Biochemist: The target is a bacterial DUF2622 domain-containing protein: MASFTIRVVLHDADWEEYAELHQYMEEKGFSRTITSKSGVTYALPDAEYNFAGDEKLEDVLILAKAAAAKTKRRHSILVTESKGRTWSNLSPQV

The starting nanobody is: QVQLQESGGGLVQPGGSLRLSCAASGFTSSTGWMSWVRQAPGEGREWVSSIYLRDGDIFYAKSVKGRFTIARDNVKNTLYLLMDSLKSDDTAVYYCAKWWLSGGRWIESWGQGTQVTVSS

A model of the two together, with the target as the first chain:
């Protein structure tokens, strides 16, 4: 099981298209949150997503592209397979 | 609770075909997705294919695209994996899994797996 960090940028889009993106990404298992080992869940920075699964790197990109394509906007996507993530000053979620 | 039971595994020669089934029982959700995931001896799990329940989108790992077909029978609540042109590299335990949203979190359930052996 691997962890991935995904950054998605929509071109020529406003907040409504980004709201749609968030929904499409969530439906494919991409989350805008990350949970610490102590069980506290934090909001990721804008345009960033968390994914965990048994998919290979290139397959995660295919899933993210399918979600982004539903916005009908040009998009740029970076997928990183992570050995670990750490952060500072992210906002806790409920 | 969702319970998943795979069947249809077996021994097959290279180039052969098999159909795996995954019978789902218990609570059923219209959200999330179902997947086939396999694990060869001494290796980590490898994602094979998924079907997303809300929109019907289907995805395949590069290693199986064009040879395997995922399908779902909503009436029987059964997921299938039709495997053609089998190779020795396809030898693995095949698991069925389901993810659904509950209380704002993705919950997963896994079957116990069915063995597929491709050997000449």
């Amino acid at each position: 099981m691997a962890s991935f960090t995904i950054r998605v940028v929509l071109h020529d889009a406003d907040w409504e298209e980004y709201a749609e993106l968030h929904q499409y990404m969530e439906e494919k298992g991409f989350s805008r949150t990350i949970t610490s080992k102590s069980g506290v869940t934090y909001a990721l920075p804008d345009a960033e997503y968390n994914f965990a699964g048994d998919e290979k790197l290139e397959d995660v990109l295919i899933l993210a592209k399918a979600a982004a394509a539903k916005t009908k906007r040009r998009h740029s996507i970076l997928v990183t397979e992570s050995k670990g993530r750490t952060w500072s000053n992210l906002s806790p979620q409920v | 609770q969702v319970q998943l039971q795979e069947s249809g595994g077996g021994l097959v020669q290279p180039g052969g075909s098999l159909r795996l089934s995954c019978a789902a029982s218990g609570f059923t959700s219209s959200t999330g997705w179902m997947s086939w995931v396999r694990q060869a001896p001494g290796e980590g799990r490898e994602w094979v294919s998924s079907i997303y329940l809300r929109d019907g989108d289907i995805f395949y790992a590069k290693s199986v695209k064009g040879r395997f077909t995922i399908a779902r029978d909503n009436v029987k609540n059964t997921l299938y994996l039709l495997m053609d042109s089998l190779k020795s590299d396809d030898t693995a335990v095949y698991y069925c899994a389901k993810w659904w949203l509950s209380g704002g979190r993705w919950i997963e359930s896994w079957g116990q797996g069915t063995q597929v052996t491709v050997s000449s």

Structural biologist: All structures and binding outcomes here are computed predictions, not measurements.

Biochemist: Numbering sequentially along each chain, binder R54 in CDR2 rests against target E27 and forms a salt bridge with it. What's the predicted outcome of R54K?

Structural biologist: A large reduction, with no reliable binding pose. Lysine keeps the charge, so arginine's reach or its flat, hydrogen-bonding tip probably matters.

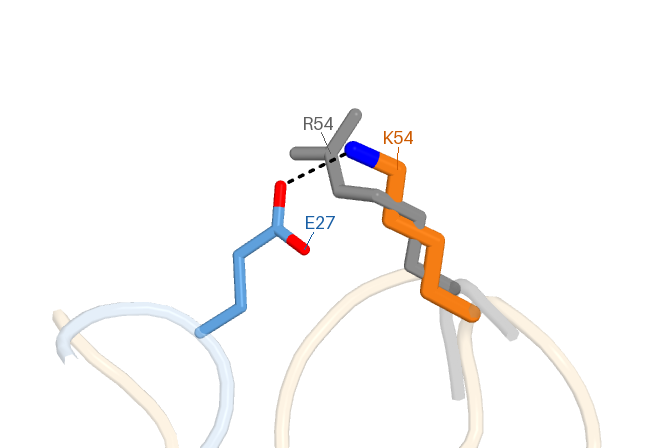
R54K beside target E27, with the old side chain gray, the new one orange and the target blue. Dashes in these pictures mark polar contacts in a single prediction; only those that persist from model to model count as bonds in the text.

Biochemist: Y52 in CDR2 contacts the target's helical residues E27, K28 and L63. Is Y52M expected to raise, lower or preserve binding?

Structural biologist: To lower it sharply. The binder's placement becomes uncertain. Methionine is hydrophobic, but its flexible chain may be a poor substitute for a broad ring.

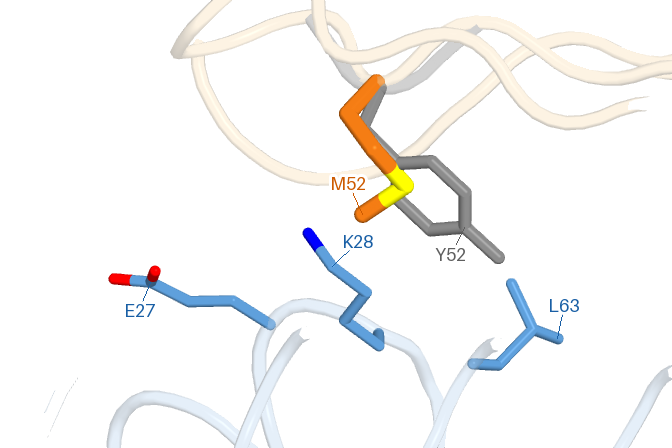
Y52M overlaid on the earlier pose, with target E27, K28 and L63.

Biochemist: D55 in CDR2 forms salt bridges with target K28 and K70 but lies near the like-charged E27. Does D55Y weaken or strengthen predicted binding?

Structural biologist: It weakens it greatly, and no dependable complex emerges. Losing the lysine pairings likely outweighs any relief from repulsion.

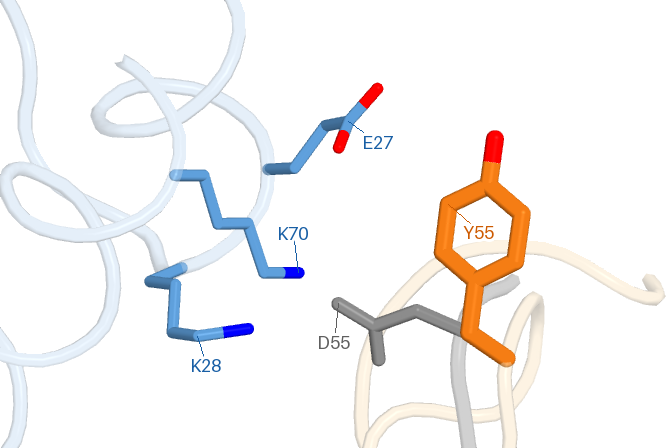
D55Y overlaid on the earlier pose, with target E27, K28 and K70.

Biochemist: Will the target be bound less tightly after Y52Q, which replaces the ring against its E27, K28 and L63?

Structural biologist: Yes, far less tightly in the prediction, with the pose unresolved. Glutamine can hydrogen-bond, but presumably cannot supply tyrosine's packing surface.

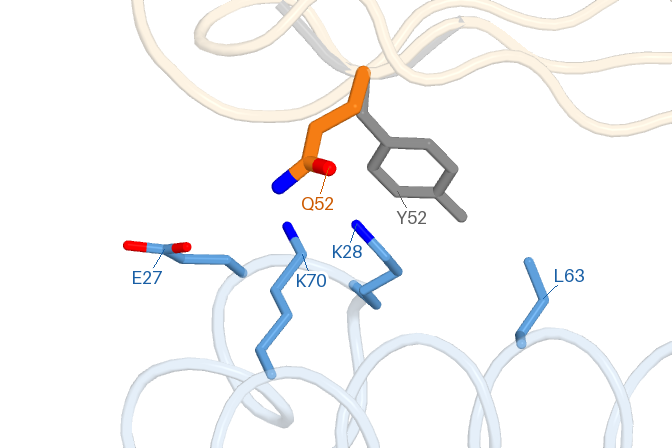
Y52Q overlaid on the earlier pose, with target E27, K28, L63 and K70.

Biochemist: Y52D puts an acid at that same site. Does this mutant bind more tightly than the best design so far?

Structural biologist: No, it is predicted to bind much less tightly, without a trustworthy pose. Although target K28 is nearby, a short carboxylate probably suits neither E27 nor the nonpolar L63.

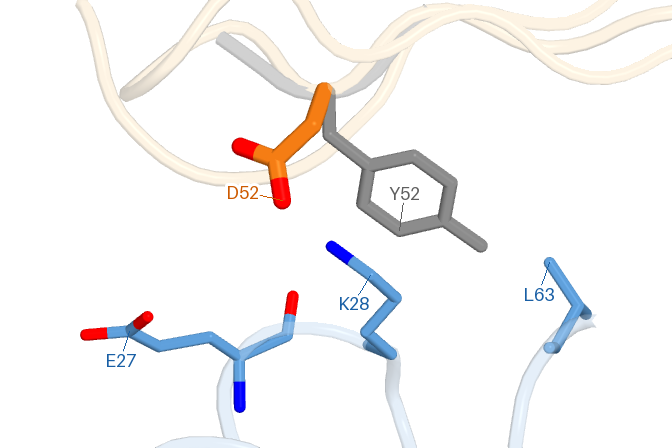
Y52D overlaid on the earlier pose, with target E27, K28 and L63.

Biochemist: F59 in CDR2 nestles against target K28, I62, L63 and A66. How does F59K fare?

Structural biologist: Far worse, and the model cannot place it with confidence. Lysine would bring charge onto a largely hydrophobic helical patch, beside another lysine, which is likely costly.

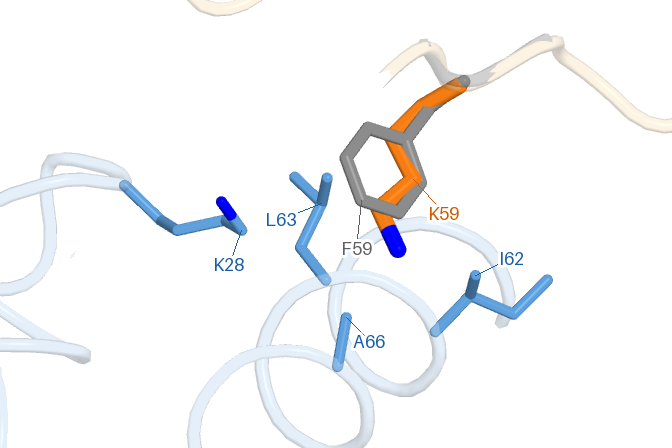
F59K overlaid on the earlier pose, with target K28, I62, L63 and A66.

Biochemist: What's the computed binding outcome of F59W, which enlarges the ring on that patch?

Structural biologist: A steep reduction, leaving the arrangement in doubt. Being aromatic seems insufficient, and the indole may be too bulky.

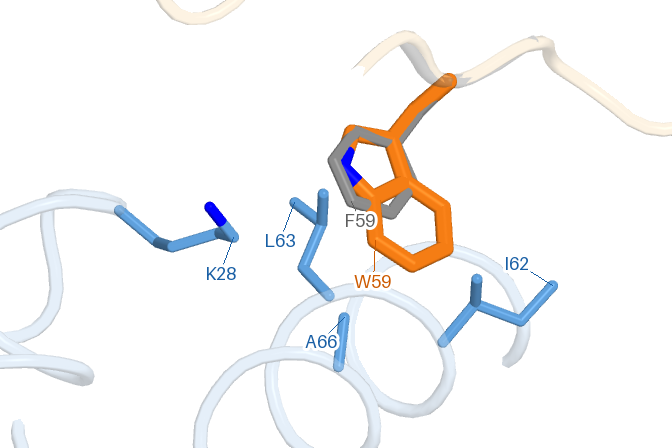
F59W overlaid on the earlier pose, with target K28, I62, L63 and A66.

Biochemist: E108 in CDR3 has no persistent contact with the target. Does E108S raise, lower or preserve predicted binding?

Structural biologist: It raises it, so E108S is carried forward. Serine makes no lasting contact either, but binder Y52 gains a hydrogen bond to the target's K28 backbone, and binder W106 now meets target G29. The effect looks indirect: perhaps CDR3 settles differently, or less negative charge suits a site rich in acids.

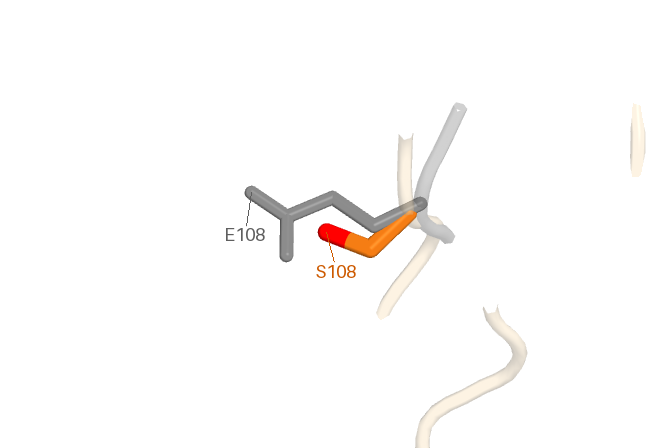
E108S, with no target residue close enough to draw.

Biochemist: W106 in CDR3 now lies against target E26 and G29. Does W106F weaken or strengthen modelled binding?

Structural biologist: It weakens it severely, with no convincing pose. The smaller ring may cover too little of the spot where the target's helix turns into a loop, and it lacks tryptophan's hydrogen-bond donor.

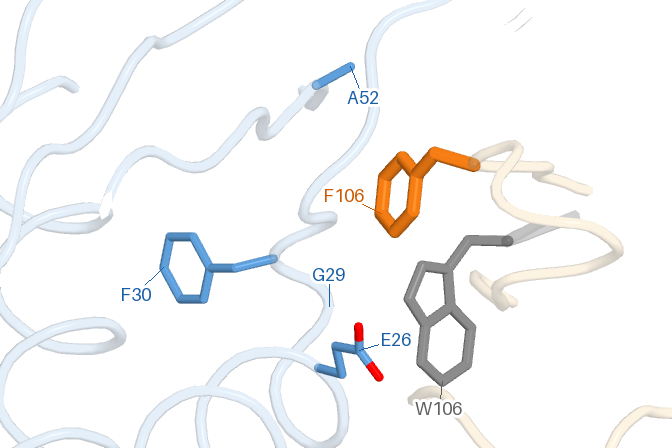
W106F with target E26, G29, F30 and A52.

Biochemist: Will the target be bound less tightly after F59I, which replaces the ring against its K28, I62, L63 and A66?

Structural biologist: Yes, much less tightly, by prediction. Isoleucine only grazes I62 and A66, and the binder shifts. Its E46 loses a salt bridge to target K56, while its W47 and W106 lose packing against target D54 and E26, respectively. A shorter, branched hydrophobe apparently cannot fill phenylalanine's place.

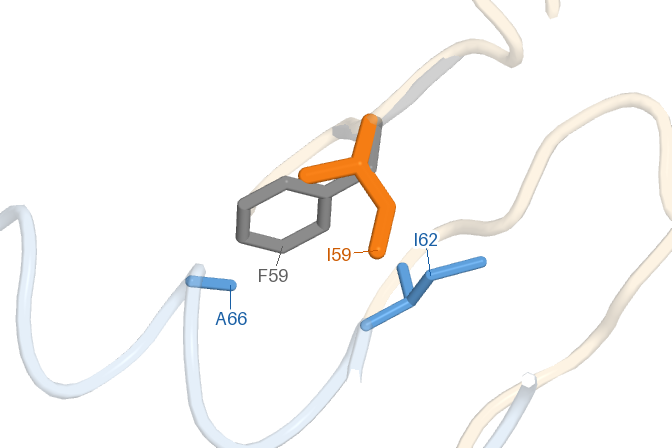
F59I with target I62 and A66, the old binder overlaid on the new pose.

Biochemist: W33 in CDR1 touches target G29. Does the W33Y mutant bind more tightly than the best design so far?

Structural biologist: Yes, it is predicted to, and W33Y joins E108S. Tyrosine keeps the G29 contact. Binder L101 now packs against target E26, and binder W106 hydrogen-bonds to the backbone of target G29 and F30. The smaller ring may give CDR3 room to seat itself.

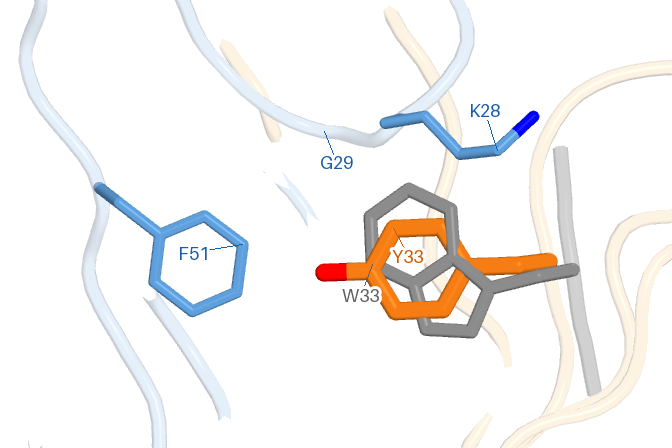
W33Y with target K28, G29 and F51.

Biochemist: R105 in CDR3 only brushes the target's strand residues T35 and T41. How does R105P fare against the best design so far?

Structural biologist: Much worse in the prediction. Proline brushes the same threonines, and binder K62 gains a salt bridge to target E58, but binder W106 loses its hydrogen bond to the target's F30 backbone. Proline's constrained backbone may disturb its neighbour.

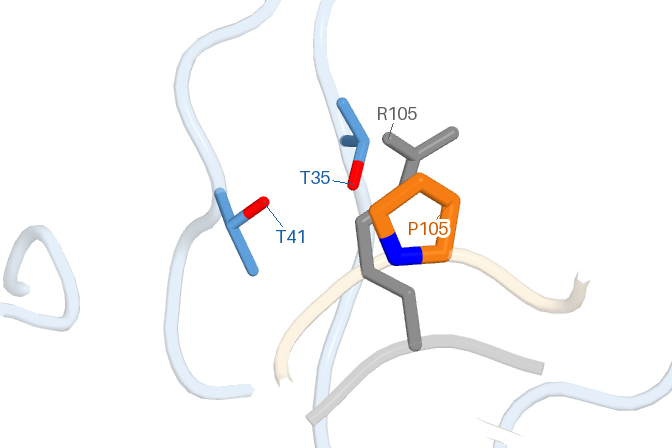
R105P with target T35 and T41.

Biochemist: Binder Y52 contacts target E27, K28 and L63, and now hydrogen-bonds to the K28 backbone too. What's the expected outcome of Y52K?

Structural biologist: A large reduction in binding, with no well-defined pose. Lysine could in principle pair with E27, but probably cannot reproduce the ring's packing and the position of its hydroxyl.

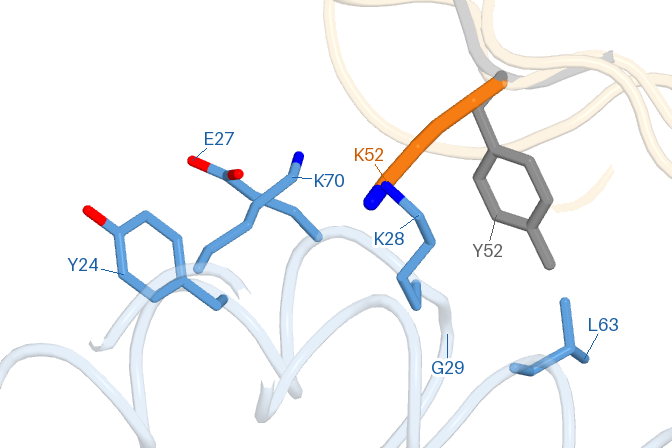
Y52K overlaid on the earlier pose, with target residues including E27, K28 and L63.

Biochemist: D55F removes the binder acid that sits near target E27 and pairs with K28 and K70. Does it raise, lower or preserve computed binding?

Structural biologist: It lowers it drastically, and the geometry is uncertain. As with tyrosine, the likely cost is leaving those lysines without this charged partner.

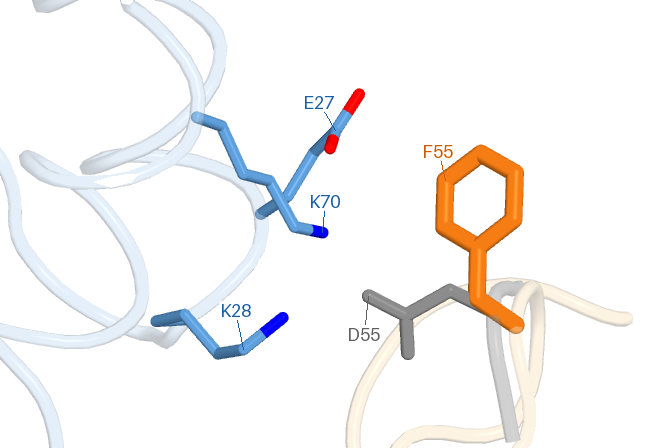
D55F overlaid on the earlier pose, with target E27, K28 and K70.

Biochemist: S102 in CDR3 doesn't consistently touch the target. Does S102E weaken or strengthen predicted binding?

Structural biologist: It weakens it greatly, and no reliable pose remains. The contacts don't explain this result.

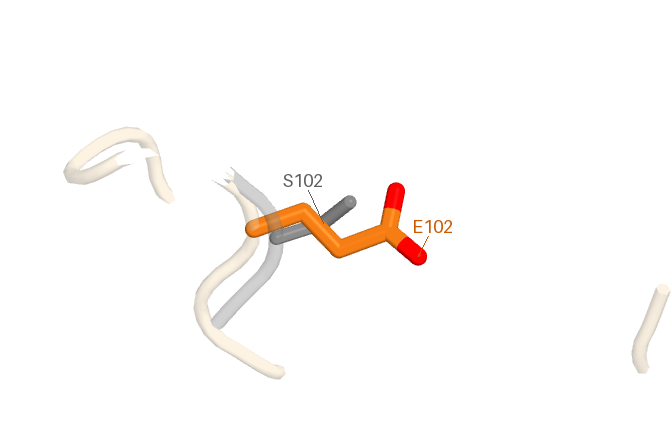
S102E overlaid on the earlier pose, with no target residue near enough to show.

Biochemist: Will the target be bound less tightly after D55T, a small, polar replacement for the partner of its K28 and K70?

Structural biologist: Yes, far less tightly in the model, with the placement unclear. Threonine and both aromatics fare badly here, which points to the missing negative charge more than to bulk.

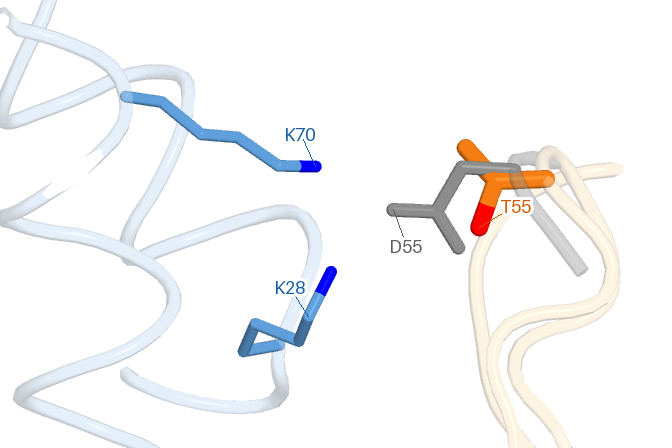
D55T overlaid on the earlier pose, with target K28 and K70.

Biochemist: Which design is best overall?

Structural biologist: W33Y/E108S, which has a confidently modelled interface and is predicted to bind far better than the start: QVQLQESGGGLVQPGGSLRLSCAASGFTSSTGYMSWVRQAPGEGREWVSSIYLRDGDIFYAKSVKGRFTIARDNVKNTLYLLMDSLKSDDTAVYYCAKWWLSGGRWISSWGQGTQVTVSS

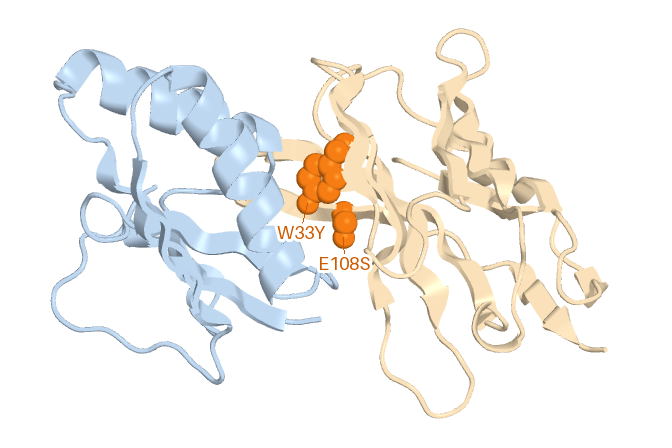
The final complex, with the target pale blue, the binder pale orange and the W33Y/E108S side chains as orange spheres.

Biochemist: What does this target want from a binder?

Structural biologist: The predictions favor particular rings in CDR2: Y52 against target E27, K28 and L63, and F59 on the hydrophobic patch of target I62, L63 and A66. Around them they favor complementary charges, with binder R54 facing target E27 and binder D55 facing target K28 and K70.

Near the target's G29 loop, they prefer tyrosine to tryptophan at binder position 33, and tryptophan to phenylalanine at 106, where it bonds to the target's backbone. Serine does better than glutamate at 108, seemingly indirectly.

Other modelled contacts are untested by mutation. Binder D57 pairs with target K28, and binder W99 and L101 touch target M1 and E26, respectively. Framework residues V37, R45 and W47 gather around target D54, with a salt bridge from R45 and a backbone hydrogen bond from W47.

The predictions argue against replacing the rings at binder positions 52, 59 and 106, neutralizing D55, or introducing proline at 105 or glutamate at 102. They disfavor even conservative swaps such as R54K and F59W, suggesting that this surface needs a match in side-chain shape as well as chemistry.